The surface that this binder covers lies across the strands of the WH1 domain of human Protein enabled homolog. Tyrosine, tryptophan and phenylalanine rings sit there among polar and positively charged side chains, with a loop running alongside.

The target's sequence is: MSEQSICQARAAVMVYDDANKKWVPAGGSTGFSRVHIYHHTGNNTFRVVGRKIQDHQVVINCAIPKGLKYNQATQTFHQWRDARQVYGLNFGSKEDANVFASAMMHALEVL

The starting design, a helical minibinder of 94 residues, is: GEEEEEEERELDKAFVYFMLQMLQERFSELKDKFAPLEKVKNAREARKVLKDVMREIKRRKKLRKRFAREYGDDEEVIDKLLAKLEEMEEEEEQ

Co-folded model of the target and the binder:
């Protein structure tokens, strides 16, 4: 089985802690990550995988299901949810945000 | 449907707290003016905090310039967020 990265962008990856009404860095430490969308061509599935630039820790690895509501809340902050968590990407630039959003929309279109 | 509206409402709530948190971090000079975020429990309280913060940012020249530099492209987002909070406040009062 093989996966192909269809984009990469730099963002601070965050998850929402509803109990404390607070966004926290995914993986426990602040900093930018390189975030990919990987396409598994064998079964046509997609997932978001991000690794901290500093230490390569995987801070996000979540599936992109058909019908995901991807919210571009600002030009540089995008969010979505699954059954367990609300995820946020705080991009370093509008250019990175646009690259990632275009790939996400492509994945959602072909799923 | 009702589930899609609930998901959108959940994302809107999370986004409100993102904006409050980012403003608190970027405008730490106003620390005494922010309510602790964990004590902001509803849309009415969140709307009041955001309005108070924005009023103070506009009042202080240094902060107003910083806001324009860092969030000038996102000023419309704040206005839309305030409108969304007003709508959520009305829903919570029912």
């Amino acid at each position: 089985m093989s996966e192909q990265s269809i984009c990469q962008a730099r963002a601070a990856v965050m998850v929402y802690d509803d109990a404390n009404k607070k966004w926290v860095p995914a993986g426990g430490s602040t900093g930018f990550s390189r975030v990919h969308i990987y396409h598994h061509t064998g079964n046509n599935t997609f997932r978001v995988v991000g690794r901290k630039i500093q230490d390569h820790q995987v801070v996000i690895n979540c599936a992109i299901p058909k019908g995901l509501k991807y919210n571009q809340a600002t030009q540089t902050f995008h969010q979505w949810r699954d059954a367990r968590q609300v995820y946020g990407l705080n991009f370093g630039s509008k250019e990175d945000a646009n690259v990632f959003a275009s790939a996400m929309m492509h994945a959602l279109e072909v799923l | 449907g009702e589930e899609e509206e609930e998901e959108e409402r959940e994302l809107d709530k999370a986004f409100v707290y993102f904006m409050l948190q980012m403003l608190q971090e970027r405008f730490s000079e106003l620390k005494d003016k922010f309510a602790p975020l964990e004590k902001v429990k509803n849309a009415r309280e969140a709307r009041k905090v955001l309005k108070d913060v924005m009023r103070e940012i506009k009042r202080r020249k240094k902060l107003r310039k910083r806001f324009a530099r860092e969030y000038g492209d996102d000023e419309e987002v704040i206005d839309k967020l305030l409108a969304k909070l007003e709508e959520m406040e009305e829903e919570e009062e029912q």

At the outset, the binder's first helix lies along this surface. Its E7 and E10 meet target R81, and its L11 rests against target K69, Q79, W80 and R81. Binder A14, F15, Y17, F18 and Q21 spread over a patch that includes target Y16, W23 and F77, while the fifth helix touches the edge. Every structure and outcome here is computed, and none has been measured. Each mutant is made from the running best, initially the starting design, and compared with it. Swap positions always refer to the binder.

What happens with L to K at position 11 and Y to D at position 17?

Prediction: A large predicted loss. Binder L11 lay against target Q79, W80 and their neighbours, and Y17 against target Y16 and K21, but the mutant cannot be placed reliably. A lysine between target K69 and R81 may be repelled, and aspartate lacks tyrosine's broad ring, so either swap could be responsible.

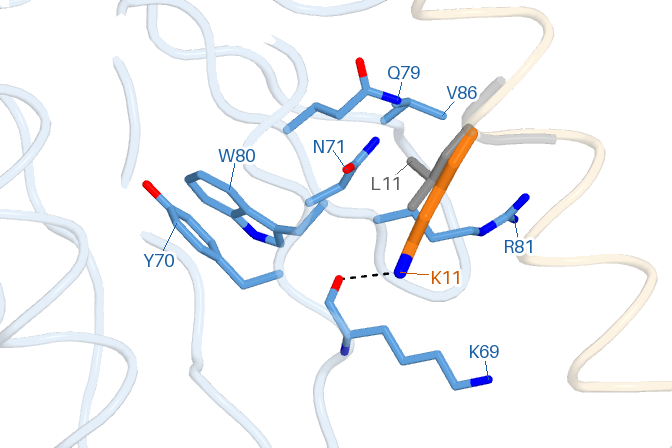
L to K at position 11, with the old side chain gray, the new one orange and target residues, including K69, Q79, W80 and R81, blue. Dashes in these pictures mark polar contacts in a single prediction; a bond that most other predictions lack is treated as absent in the text.

How does the binder respond to L to E at position 37?

Prediction: Predicted affinity falls sharply. Binder L37, in the second helix, has no lasting contact with the target, yet the mutant has no dependable binding position. Contacts do not explain this, though a charge in place of leucine might disturb the binder's own fold.

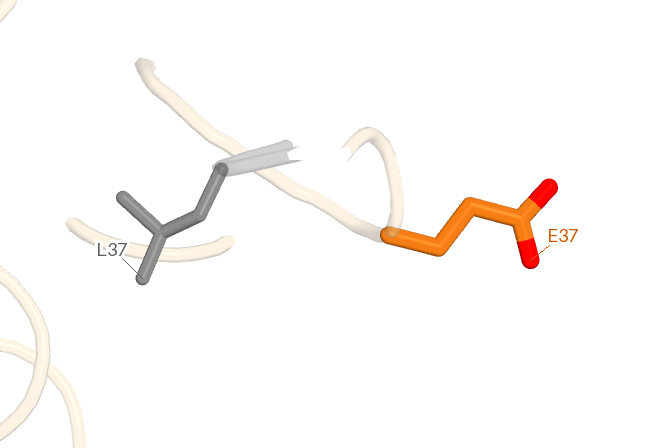
L to E at position 37, with the old binder laid onto the new pose.

What about F to I at position 18?

Prediction: This is a far poorer predicted binder. The ring of binder F18 sat against target W23, F77 and N90, and with isoleucine no convincing complex forms. Both side chains are hydrophobic, which suggests that the size and flatness of the ring matter here.

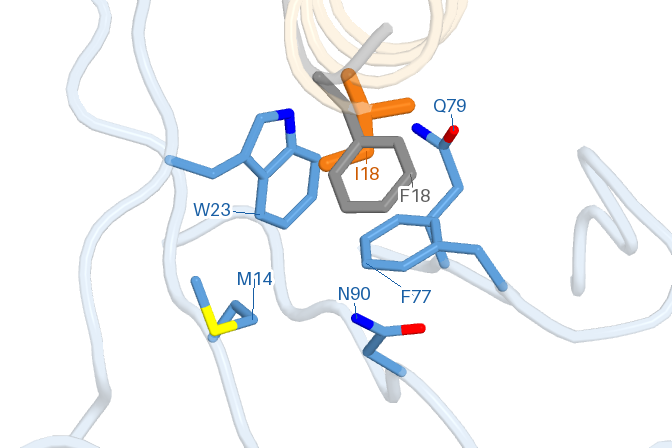
F to I at position 18, near target W23, F77 and N90.

Where does Q to M at position 21 leave us?

Prediction: Predicted affinity stays about level, and the swap is not kept. Binder Q21 leaned on target W23 and hydrogen-bonded to its backbone. Methionine gives up that bond but touches both W23 and M14 of the target, so added nonpolar contact may make up the difference.

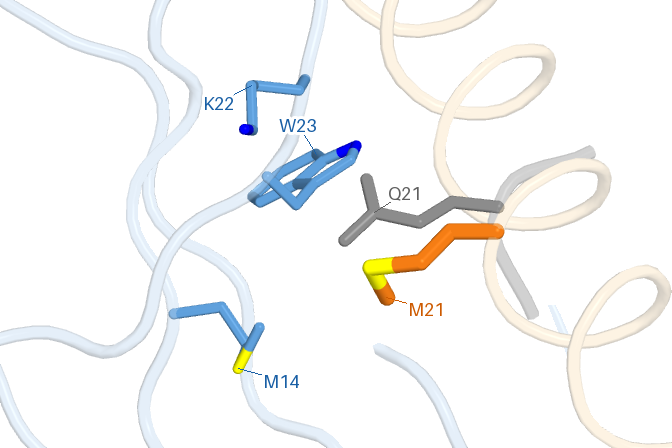
Q to M at position 21, beside target M14, K22 and W23.

What comes of combining L to Y at position 11, F to Y at position 18, E to Q at position 38 and D to N at position 74?

Prediction: Predicted affinity falls. Binder Y11 hydrogen-bonds to the backbone of target K69 and R81, and Y18 bonds to target N90 while staying against W23 and F77. Binder position 38 remains off the interface, and N74 loses a faint touch on target T74 and Q75. New hydrogen bonds may not repay the cost of taking hydroxyls out of water, but no single swap can be blamed.

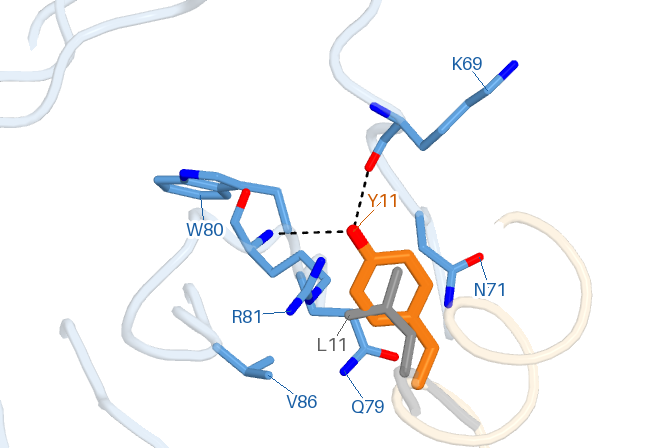
L to Y at position 11, among target K69, N71, Q79, W80, R81 and V86.

How do A to P at position 14, M to Q at position 22, R to K at position 26 and L to F at position 81 fare together?

Prediction: There is little predicted change, so the starting design remains the running best. Binder P14 keeps alanine's contacts with target Y16 and W23, including the backbone hydrogen bond, and adds target V86. Binder position 22 still only grazes target N90, and the other two stay clear of the target.

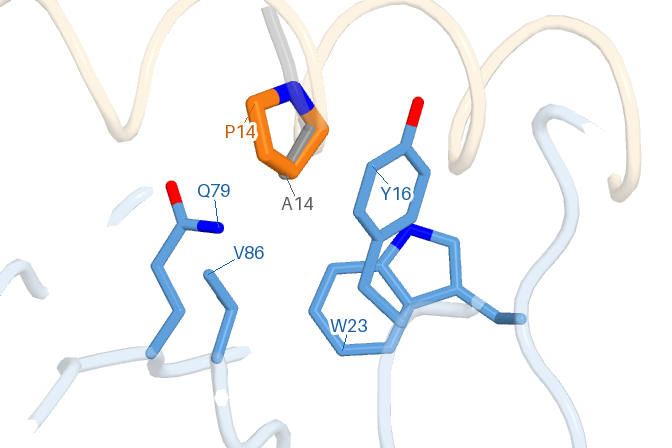
A to P at position 14, with target Y16, W23, Q79 and V86.

What would you expect from K to A at position 31?

Prediction: A predicted gain, and this mutant becomes the running best. Neither side chain at this second-helix position holds on to the target, although elsewhere binder D73 gains a backbone hydrogen bond with target Q75. The effect is presumably indirect, perhaps through alanine's preference for helices.

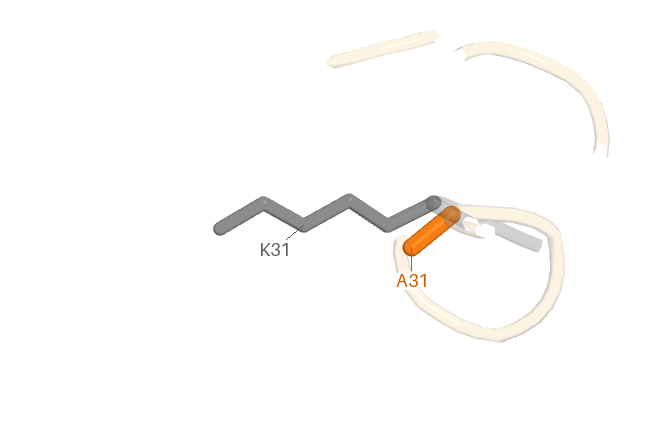
K to A at position 31, with the old binder superimposed on the new pose.

And from A to V at position 43 with E to I at position 91?

Prediction: Predicted affinity rises slightly, and both swaps join A31 in the running best. Neither position contacts the target before or after. Binder D74 settles against target T74, while binder D73 loses its links to target Q75 and K94, a trade that does not clearly explain the gain.

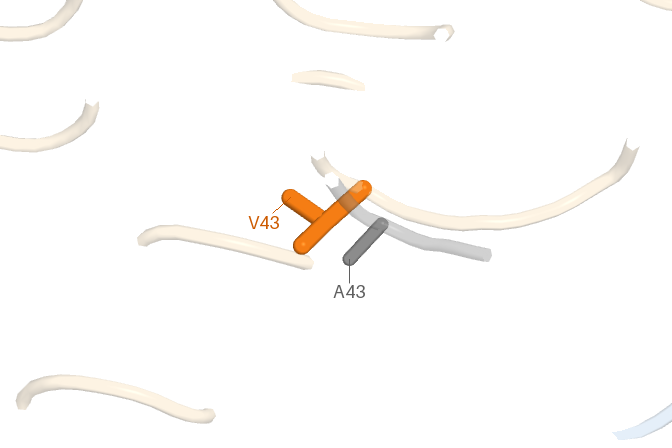
A to V at position 43, with no target residue near enough to draw.

What follows from F to I at position 15 and Y to W at position 17?

Prediction: The predicted loss is large. Binder F15 covered target A73, T74 and F77, and Y17 met target Y16 and K21, whereas the mutant's placement is uncertain. Isoleucine may leave a gap, or tryptophan may crowd its neighbours; the pair cannot tell us which.

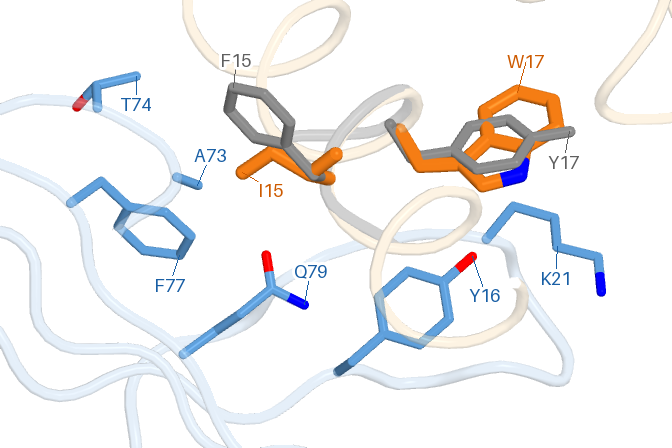
F to I at position 15 and Y to W at position 17, with target Y16, K21, A73, T74 and F77.

What does A to V at position 14 do?

Prediction: Predicted affinity hardly moves, and alanine stays. Valine preserves the contacts with target Y16 and W23 and the backbone hydrogen bond to W23. Together with the earlier proline, this suggests room for several compact side chains.

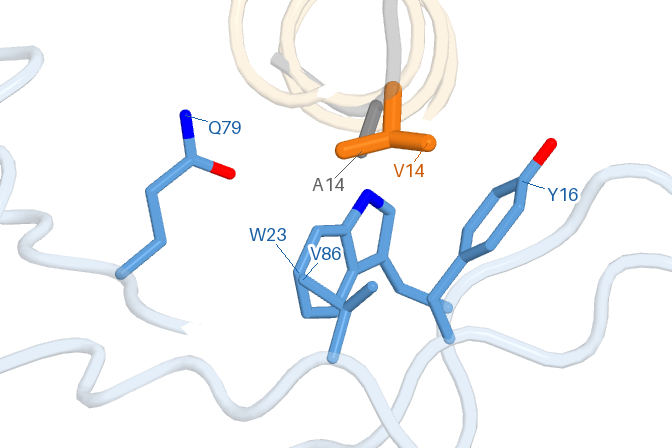
A to V at position 14, beside target Y16, W23, Q79 and V86.

How about M to D at position 22, R to K at position 26, K to E at position 80 and L to M at position 85?

Prediction: The mutant is a much poorer predicted binder, with no trustworthy arrangement on the target. Of these binder residues only M22 even brushed the target, at N90, so lost contacts explain little. The new acids might unsettle the helical bundle.

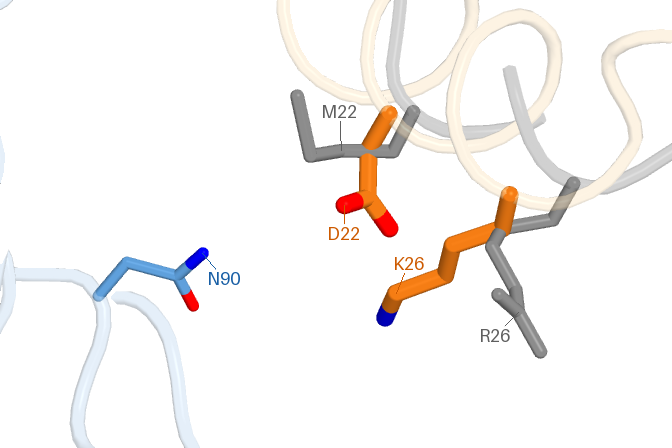
M to D at position 22 and R to K at position 26, with target N90.

What is the effect of F to M at position 15 with F to S at position 18?

Prediction: Predicted affinity falls steeply. The two binder rings shared target F77, with F15 also reaching target A73 and T74 and F18 reaching target W23 and N90. Without them no reliable complex emerges, which fits the earlier suggestion that this patch favors aromatic partners.

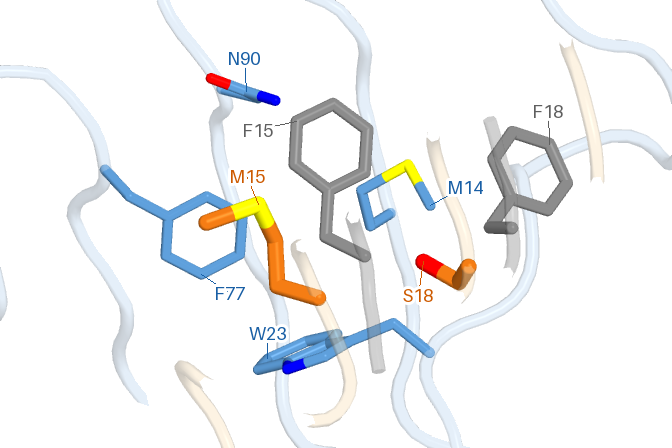
F to M at position 15 and F to S at position 18, near target W23, F77 and N90, with the old binder laid onto the new pose.

Where do M to L at position 22, A to K at position 31, K to E at position 62 and I to A at position 91 take the design?

Prediction: Predicted affinity is much the same, and the running best stands. Binder positions 18 and 22 lose touch with target N90, while binder K13 and D73 gain salt bridges to target D18 and K94, respectively. Lysine returns to position 31 without evident cost, so alanine's advantage may depend on context or be offset here.

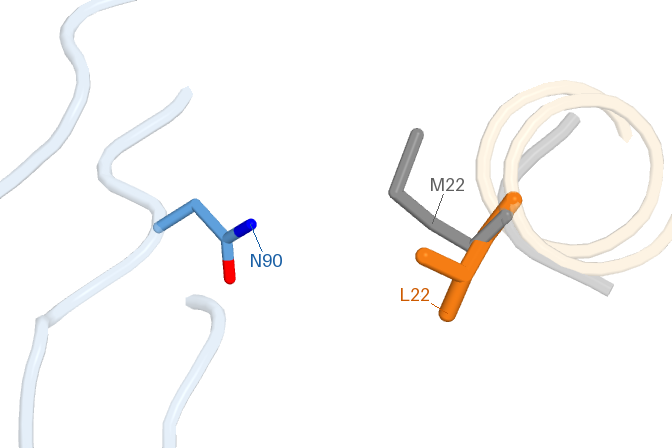
M to L at position 22, with target N90.

What does L to F at position 81 do on its own?

Prediction: Neither a clear predicted gain nor a loss results, and leucine stays. The new ring reaches target T74, which leucine did not, but binder F15 slips away from target F77. An added contact need not improve the interface as a whole.

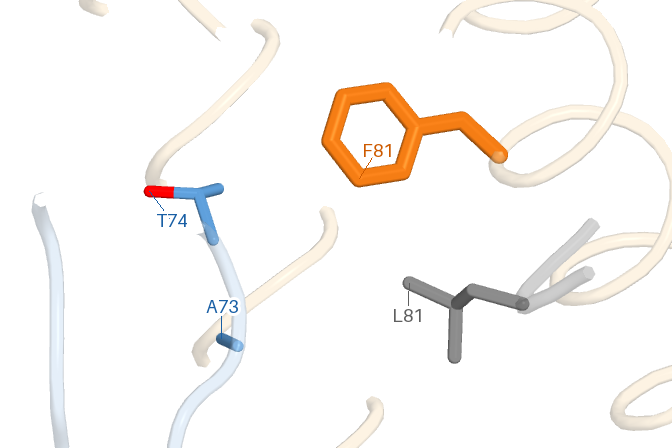
L to F at position 81, near target A73 and T74, with the old binder overlaid on the new pose.

What happens with M to Q at position 22, R to K at position 44, D to Y at position 74 and I to E at position 91?

Prediction: This is a poorer predicted binder. Binder D74 rested on target T74 and hydrogen-bonded to the backbone of Q75, and tyrosine does neither. Binder Q22 skims target N90 as methionine did, and positions 44 and 91 remain out of contact. The lost loop contacts may contribute, though that swap is not isolated.

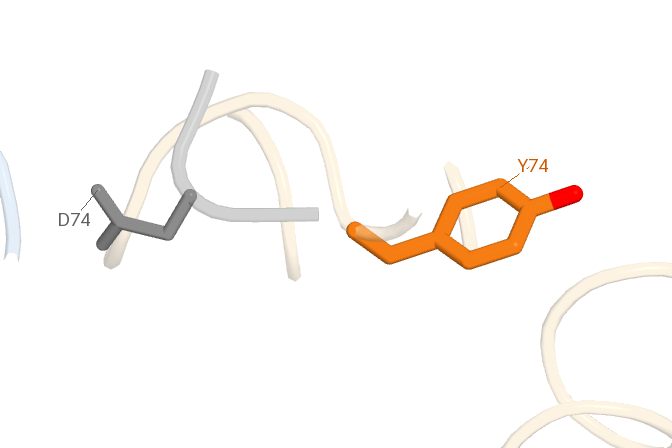
D to Y at position 74, with the old binder laid onto the new pose.

How do D to N at position 12, D to T at position 74, M to E at position 88 and I to E at position 91 compare with the running best?

Prediction: Predicted affinity holds roughly steady, and none is carried forward. Binder N12 lightly touches target N71 and Q79, and the new glutamates make no lasting contact. The threonine just grazes target T74 and lacks the bond to Q75, so that bond appears dispensable.

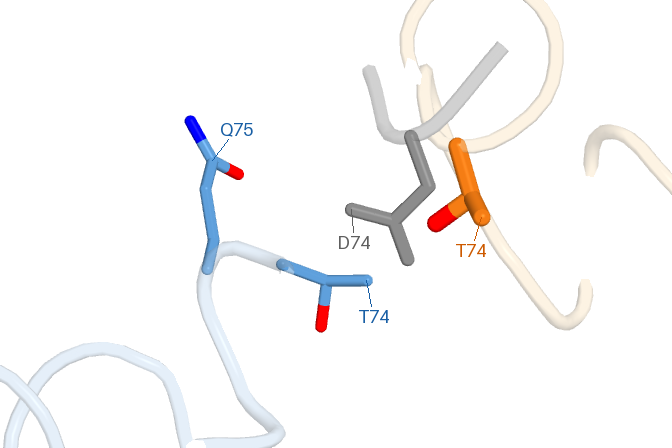
D to T at position 74, beside target T74 and Q75.

What would you expect of M to Y at position 22, G to D at position 72, D to K at position 74 and V to M at position 77?

Prediction: A heavy predicted loss. None of the new side chains keeps a target contact, so the old touches on target A73, T74, Q75 and N90 disappear. Binder F18 also leaves target N90, and Q21 no longer rests on target W23. New salt bridges to target K22 and K69 apparently cannot compensate.

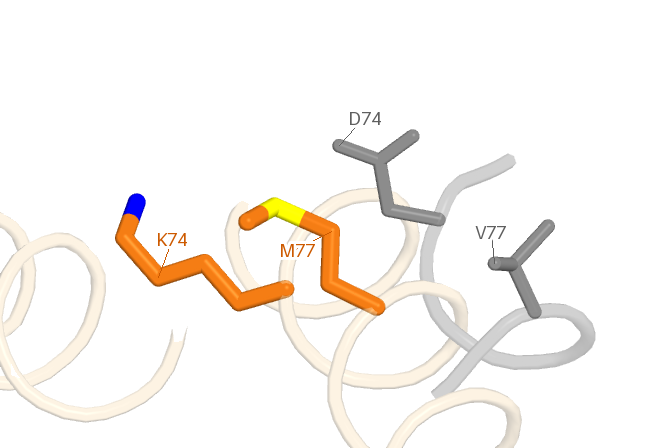
D to K at position 74 and V to M at position 77, with the old binder superimposed on the new pose.

What about Q to W at position 21?

Prediction: Predicted affinity falls a long way. Glutamine lay against target W23 and bonded to its backbone, but the tryptophan mutant cannot be positioned with confidence. Since methionine was tolerated, rigid bulk is a likelier cause than the missing hydrogen bond.

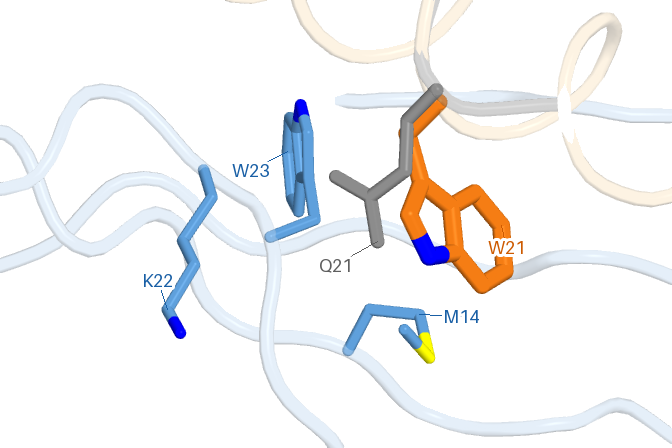
Q to W at position 21, with target M14, K22 and W23.

What comes of E to I at position 7, M to Q at position 22, S to P at position 28 and D to S at position 74?

Prediction: The mutant is a better predicted binder and becomes the running best. Binder E7 had been only brushing target K69 and R81, whereas I7 nestles against both, plausibly along their hydrocarbon stems, and binder L11 gives up its contact with R81. Binder Q22 and S74 just graze target N90 and T74, respectively, and P28 sits in a loop out of contact. Isoleucine offers the most visible explanation, but the credit belongs to the group.

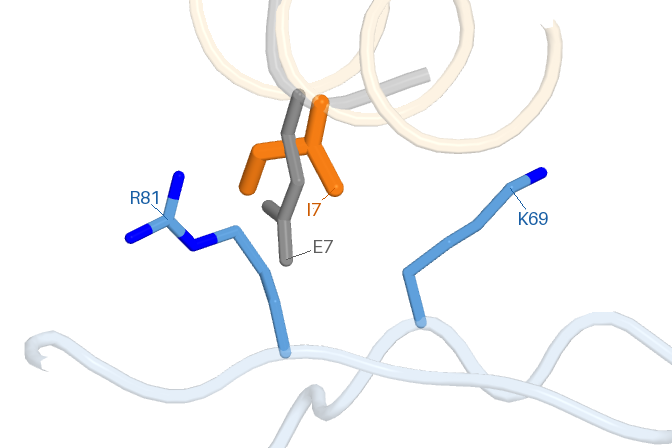
E to I at position 7, beside target K69 and R81.

That mutant is the overall best, a far better predicted binder than the start, with a confidently modelled interface. It carries I7, Q22, P28, A31, V43, S74 and I91.

Its sequence is: GEEEEEIERELDKAFVYFMLQQLQERFPELADKFAPLEKVKNVREARKVLKDVMREIKRRKKLRKRFAREYGDSEEVIDKLLAKLEEMEEIEEQ

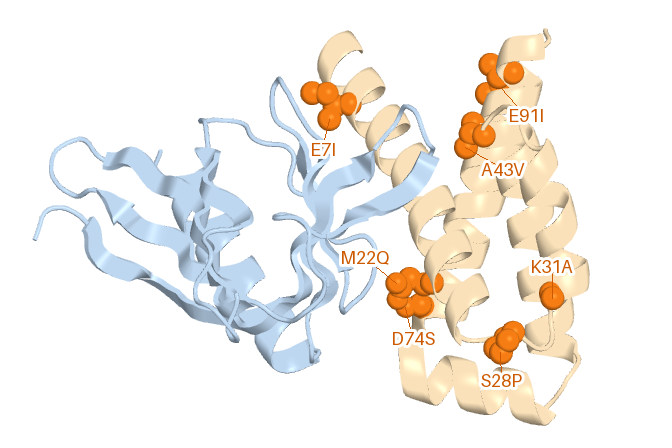
The whole final complex, with the target pale blue, the binder pale orange and side chains that differ from the start as orange spheres.

So what does this target want from a binder? The predictions favor one helix that presents aromatic and compact hydrophobic side chains to target Y16, W23 and F77. The case for a ring is clearest at binder F18; F15 and Y17 look worth preserving too, though they change only alongside other swaps. Position 14 suits a compact residue whose backbone can bond to target W23, and position 21 a flexible one such as glutamine or methionine. Toward the start of the helix, the favored design sets L11 on target Q79 and W80, I7 against target K69 and R81, and E10 in a salt bridge with R81.

The predictions argue against removing the ring at position 18, putting tryptophan at 21, or introducing lysine at 11 together with aspartate at 17. They give no consistent reward for extra hydrogen bonds or salt bridges. They also favor care away from the interface, where an acid in place of binder L37 brings a large predicted loss, probably because the binding helix depends on the bundle behind it.